Engineer: The target is a DUF3284 domain-containing protein from Erysipelotrichales.

Target sequence: MGKQLSFKHEFQYPVEDVYNVVKEQQLSFFQQYDHSIKELSKGIEIKKQMYTKTSNKEIPVKMCISELIDNQRMEVVTKYHEGDIVTTYLFENINGKTRMTYIEENHFNKAMNEMNFYFVSFLYKWMYNRNIKKRMRYIESLLGEVN

Starting binder: SDIEEFVLLQASLEQLHEDIKQFDQPALNRIEQFFIDLAEEFSEIAELMESALEVVKTAKSPDELLAGIGDATKKFVAENN

Here is the predicted structure of the unmutated complex.
């Protein structure tokens, strides 16, 4: 399994619009876990508990805004017991429209890769590709509402 | 929510790895349930999950189980590319 998966999407909207929709979505998500958060900034953090469906096992997770540069970059670090996931959004102005690059970096324990288990790498890649397409469609829908 | 799915997937795959190594009947039952749950949640890969279930029922060792599920995955990818 590669450590980094990257995807680019072209939005037919100005970079400010795309960035603000993505940032507002992230803010709304953080507010579900900490109602005192009024805006995102570097260092803003939430803690949450997640549960597996199969074992109902509690997984404590911490999410932090590690970088936020208006109209250019948002970076979120998600930490849990076996490592962290770094999610990066990059926004570029291309002729008045937006190219967004979405990057996920997994800094997980490598035990699964030592198993040389093709199923694991397939399922992880399949999930990533499925989720990225859903996210792009959702962002497009929000952009349509604002404009 | 996408990150949540990745964290949950990773935790579930770690458990799958441990259960394959354990290979006793309770572990095999948990492995079967893992594939059943994935088939129910993600219809797009249900055929693969069903193939993996057949391997769990017939494998005689952890190595056979890993190899059989891997082969089923390669076949699925080839048929759906």

All structures and binding effects here are computed and would need experimental confirmation.

Suppose the binder carries E5->Q/F6->R/E14->K. Does it become a poorer binder?

Analyst: No, it is predicted to be a better one, and becomes the incumbent. On helix 1, R6 keeps contact with target Y124 and Y128 and adds a salt bridge to E104. K14 turns a like-charge approach to target E82 into a salt bridge, while Q5 still hydrogen-bonds to target N131. Charge matching probably helps, though no mutation is isolated.

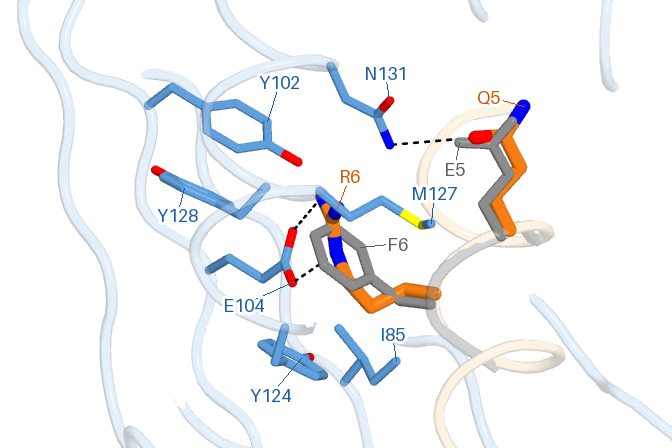
F6->R and E5->Q near target E104, Y124, Y128 and N131, with old side chains gray, new ones orange and target residues blue. Each close-up shows one of several predicted models, with close polar atoms joined by dashes; the description keeps to bonds found in a majority of the models.

Engineer: Predict the outcome of adding A11->I on complex formation.

Analyst: Complex formation is predicted to be favoured, so I11 joins the incumbent. The helix 1 alanine only grazes target I59; isoleucine rests against I59, Y80 and H81, apparently filling spare space.

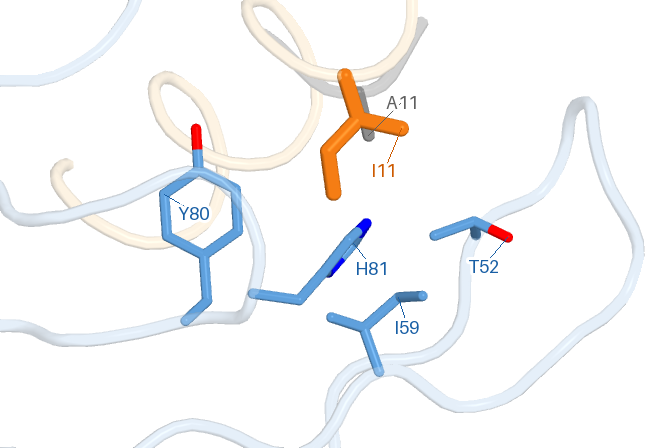
A11->I beside target I59, Y80 and H81.

Engineer: How would L38->V/F42->L/L48->I change the interaction?

Analyst: The prediction shows little change, and the incumbent stays. V38 in helix 2 makes fuller contact with target L123. Loop residue L42 still meets target W126, M127 and R130, and I48 in helix 3 still meets F119 and F122. These hydrophobic swaps seem tolerated together.

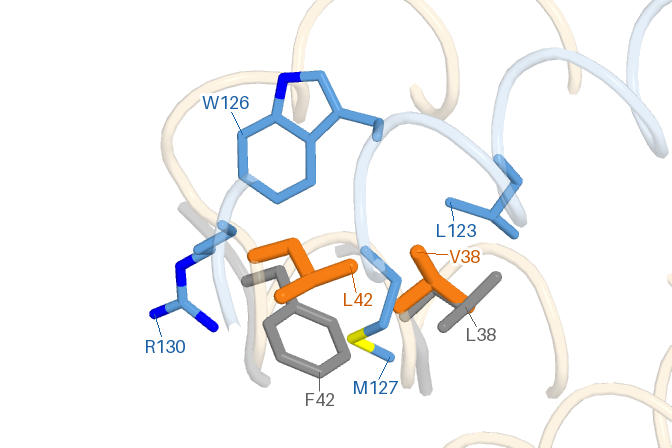
F42->L and L38->V near target L123, W126, M127 and R130.

Engineer: Does R6->P/L8->I/I45->R raise, lower or preserve binding?

Analyst: It lowers predicted binding. P6 loses the salt bridge to target E104 and a hydrogen bond to Y102, I8 loses target T52, and the pose shifts, although R45 adds target F122. Proline may also distort helix 1.

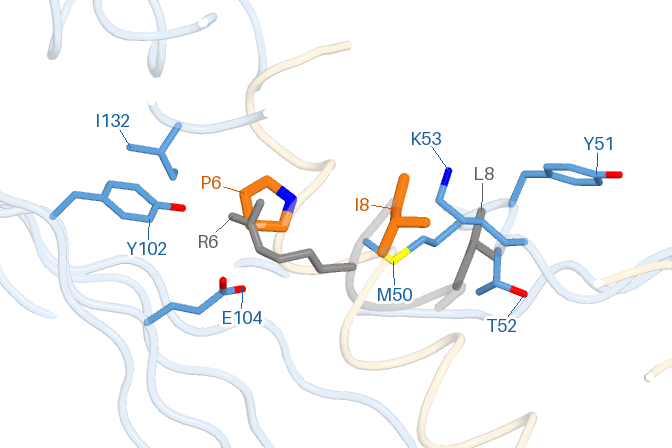
R6->P and L8->I near target M50, T52, Y102 and E104.

Engineer: Suppose R6->S/F76->A is present. Is the binder poorer?

Analyst: Yes, it is predicted to be poorer. Serine hydrogen-bonds to target E104 but lacks arginine's charge and aromatic contacts. On helix 4, A76 no longer reaches target F122. Either loss could matter.

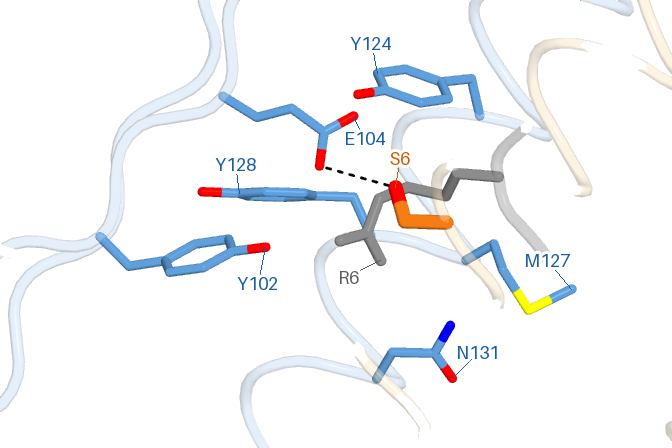
R6->S near target Y102, E104, Y124 and Y128.

Engineer: What does Q5->E/E44->K/L48->I do to complex formation?

Analyst: It is predicted to be strongly disfavoured. The binder's loop residue E44 lies against target W126 and pairs with R130; lysine loses that bridge and scarcely reaches W126. Charge reversal is the likeliest cause, since position 5 makes only marginal contact and I48 keeps its partners.

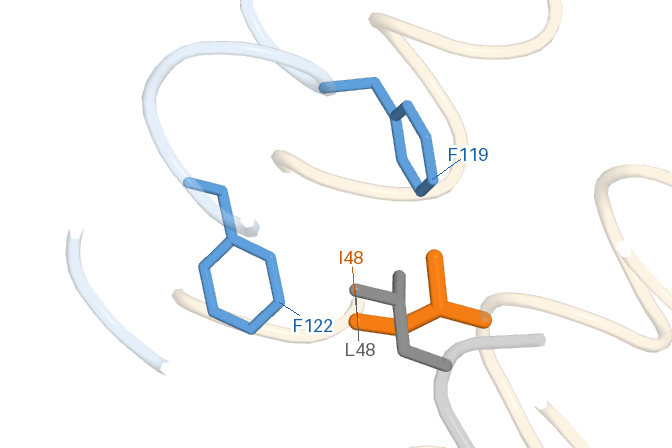
L48->I beside target F119 and F122.

Engineer: How would Q5->D/R6->E/V7->E change the interaction?

Analyst: It is expected to weaken it greatly. E6 puts a negative charge beside target E104, E7 loses valine's contact with target Y80, and D5 has no stable partner. Repulsion and the cost of burying charge plausibly combine.

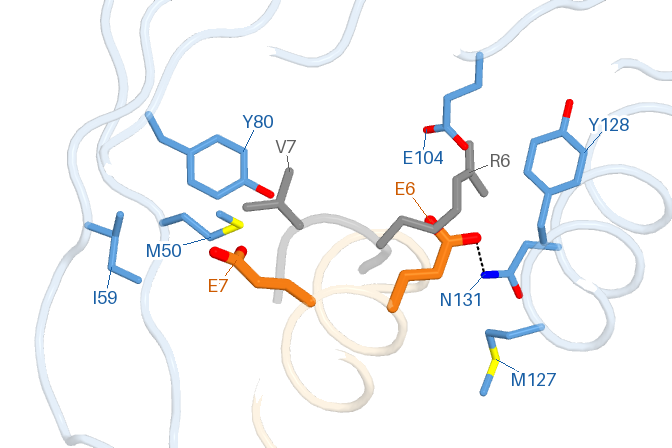
R6->E and V7->E near target M50, Y80 and E104.

Engineer: Indicate whether R6->Q/D37->N/I45->L raises, lowers or preserves binding.

Analyst: It lowers computed binding. Q6 keeps arginine's packing and hydrogen-bonds to target N131 and the Y128 backbone, but loses the E104 bridge and Y102 bond. N37 remains marginal at target K53, and L45 adds target F122. This suggests that position 6 needs charge as well as reach, though the round doesn't isolate it.

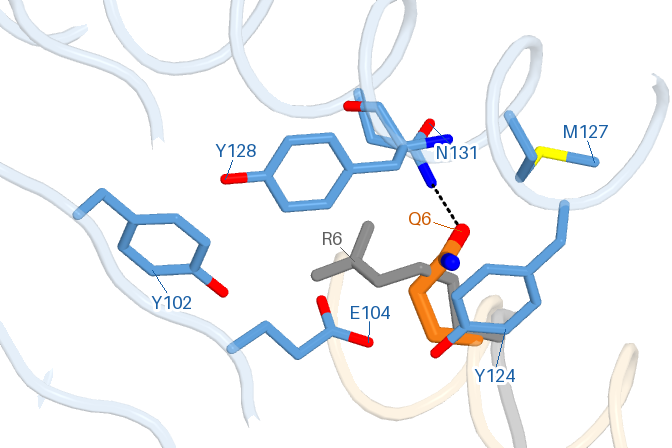
R6->Q near target Y102, E104, Y128 and N131.

Engineer: With L8->Y/F42->M/E44->R, would the binder be poorer?

Analyst: Yes, far poorer by prediction. In the incumbent, L8 meets target M50 and T52, while F42 and E44 engage target W126 and R130. The variant cannot be placed reliably, so no new contacts explain the result. Repulsion between binder R44 and target R130 is one possibility.

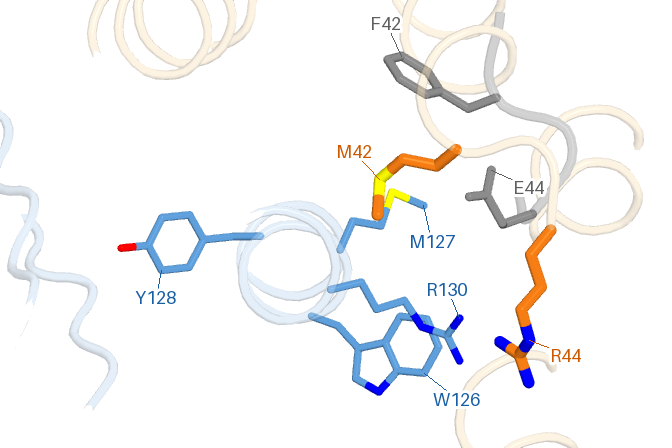
F42->M and E44->R with target W126, M127 and R130.

Engineer: Predict the effect of E4->D/L66->K on complex formation.

Analyst: It is predicted to be favoured, and both mutations enter the incumbent. The shorter D4 keeps the salt bridge to target K48 and contact with M50. On helix 4, K66 meets target F117 as leucine does. Binder R6 gains a hydrogen bond to target N131, but the contacts don't clearly explain the gain.

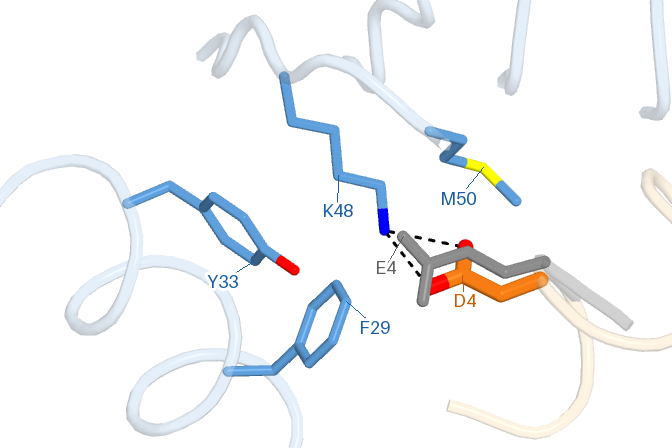
E4->D beside target K48 and M50.

Engineer: How would Q10->R change the interaction?

Analyst: It likely wouldn't, by prediction, so Q10 stays. In helix 1, arginine keeps target F108 and Y124, loses M112, and finds no salt bridge for its charge.

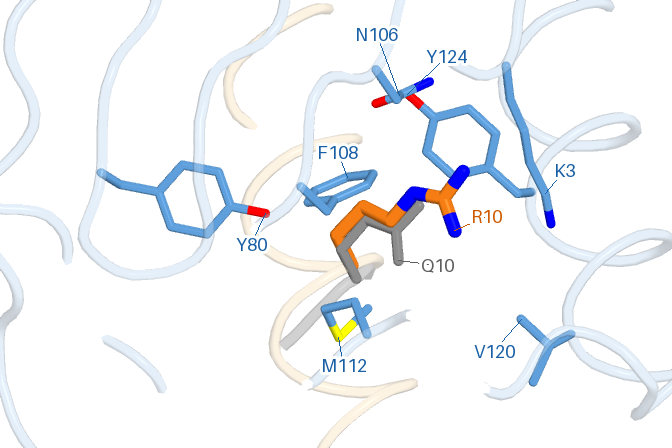
Q10->R near target F108, M112 and Y124.

Engineer: Does D2->W raise, lower or preserve binding?

Analyst: It lowers modelled binding. At the start of helix 1, tryptophan keeps target N131 and adds K134 and R135. However, binder R6 loses its hydrogen bonds to target Y102 and N131, and binder I11 loses target H81. The bulk may unsettle better contacts nearby.

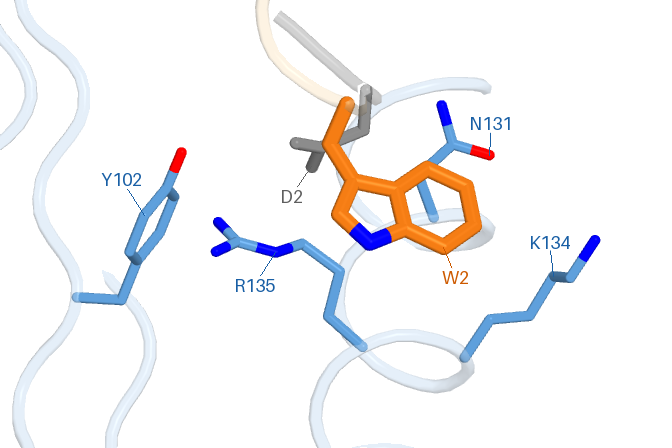
D2->W near target N131, K134 and R135.

Engineer: Suppose V7->E/H17->R/I31->L is present. Is the binder poorer?

Analyst: Yes, it is predicted to be much poorer. E7 trades valine's contacts with target M50 and Y80 for T78 and I85. Its hydrogen bond to T78 probably cannot repay placing a charge in such nonpolar surroundings. R17 keeps target M115, and position 31 has no lasting contact either way, so E7 is the main suspect.

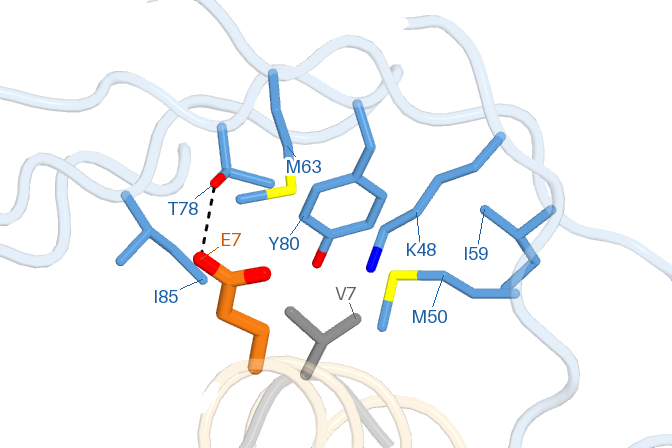
V7->E among target M50, T78, Y80 and I85.

Engineer: Predict how Q5->Y/K74->E affects complex formation.

Analyst: It is predicted to be disfavoured. Tyrosine gives up glutamine's hydrogen bond to target N131, and binder D2 and R6 lose that residue too. E74 on helix 4 keeps target Y118. The broken polar network may be responsible, though the charge reversal could contribute.

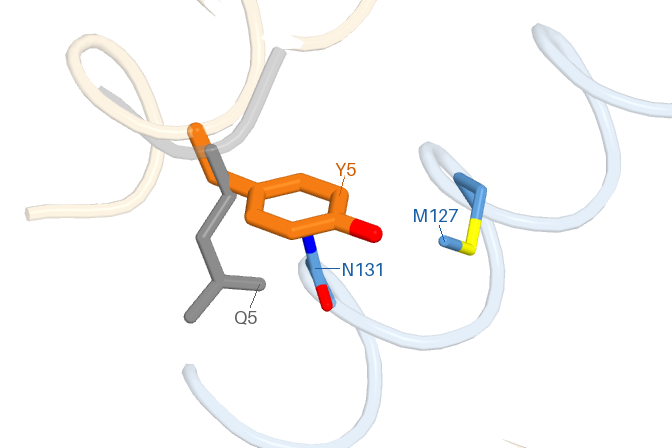
Q5->Y beside target M127 and N131.

Engineer: How would S1->T/V77->Y change the interaction?

Analyst: It is expected to stay about the same, and the incumbent remains. The N-terminal threonine keeps target F29. On helix 4, Y77 keeps target F122 but loses Y118, so the larger ring brings no evident benefit.

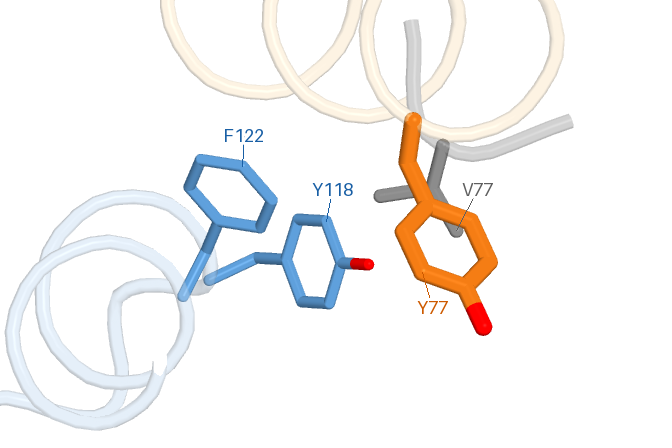
V77->Y beside target Y118 and F122.

Engineer: Indicate whether D2->N/S12->F/H17->F raises, lowers or preserves binding.

Analyst: It lowers predicted binding. N2 loosens contact with target N131, F12 cannot make serine's hydrogen bond to target T54, and F17 simply keeps target M115. Binder R6 also loses its bonds to target Y102 and N131. Lost polar contacts along helix 1 are a plausible cause.

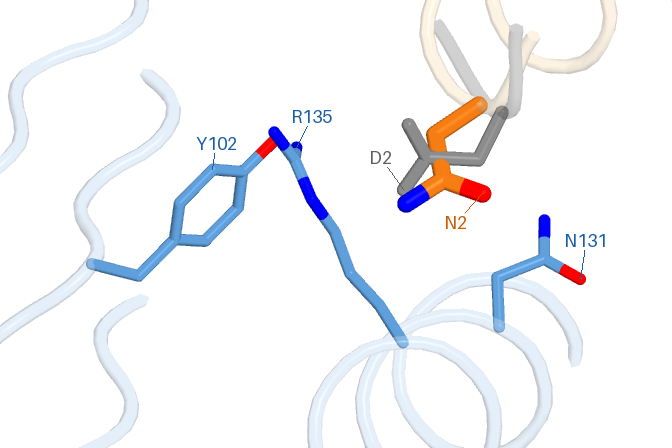
D2->N near target Y102, N131 and R135.

Engineer: Which design is best overall?

Analyst: The incumbent, carrying E4->D/E5->Q/F6->R/A11->I/E14->K/L66->K, is predicted to bind far better than the start, with a confidently modelled interface.

Final binder: SDIDQRVLLQISLKQLHEDIKQFDQPALNRIEQFFIDLAEEFSEIAELMESALEVVKTAKSPDELKAGIGDATKKFVAENN

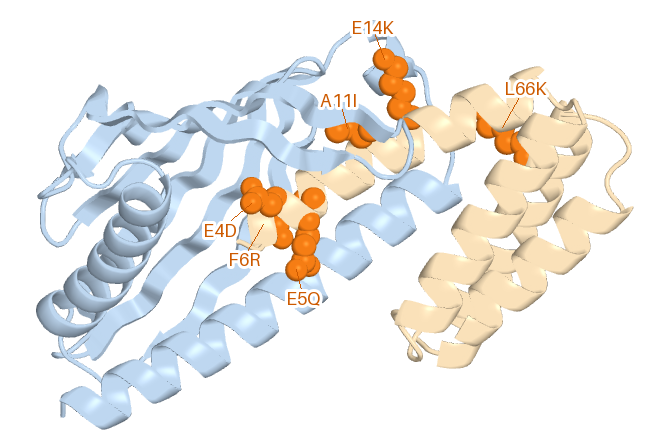
The final complex, with the target pale blue, the binder pale orange and mutated side chains as orange spheres.

Engineer: What does this target want from a binder?

Analyst: The predictions favour matched charges: binder D4, R6, K14 and E44 opposite target K48, E104, E82 and R130, respectively. Helix 1 also wants hydrophobic side chains at 7, 8 and 11 against the target strands bearing M50, I59 and Y80, with isoleucine at 11 the one individually isolated gain. Polar Q5 and S12 suit target N131 and T54.

Elsewhere, binder F42, L48, I69 and F76 cover the aromatic patch of target F117, F119, F122 and W126, and conservative swaps at 42 and 48 appear tolerated.

The predictions argue against replacing R6, an acid at 7, a base at 44, and bulky aromatics at 2, 5 or 12. Apart from tryptophan at 2, those warnings rest on combined mutations.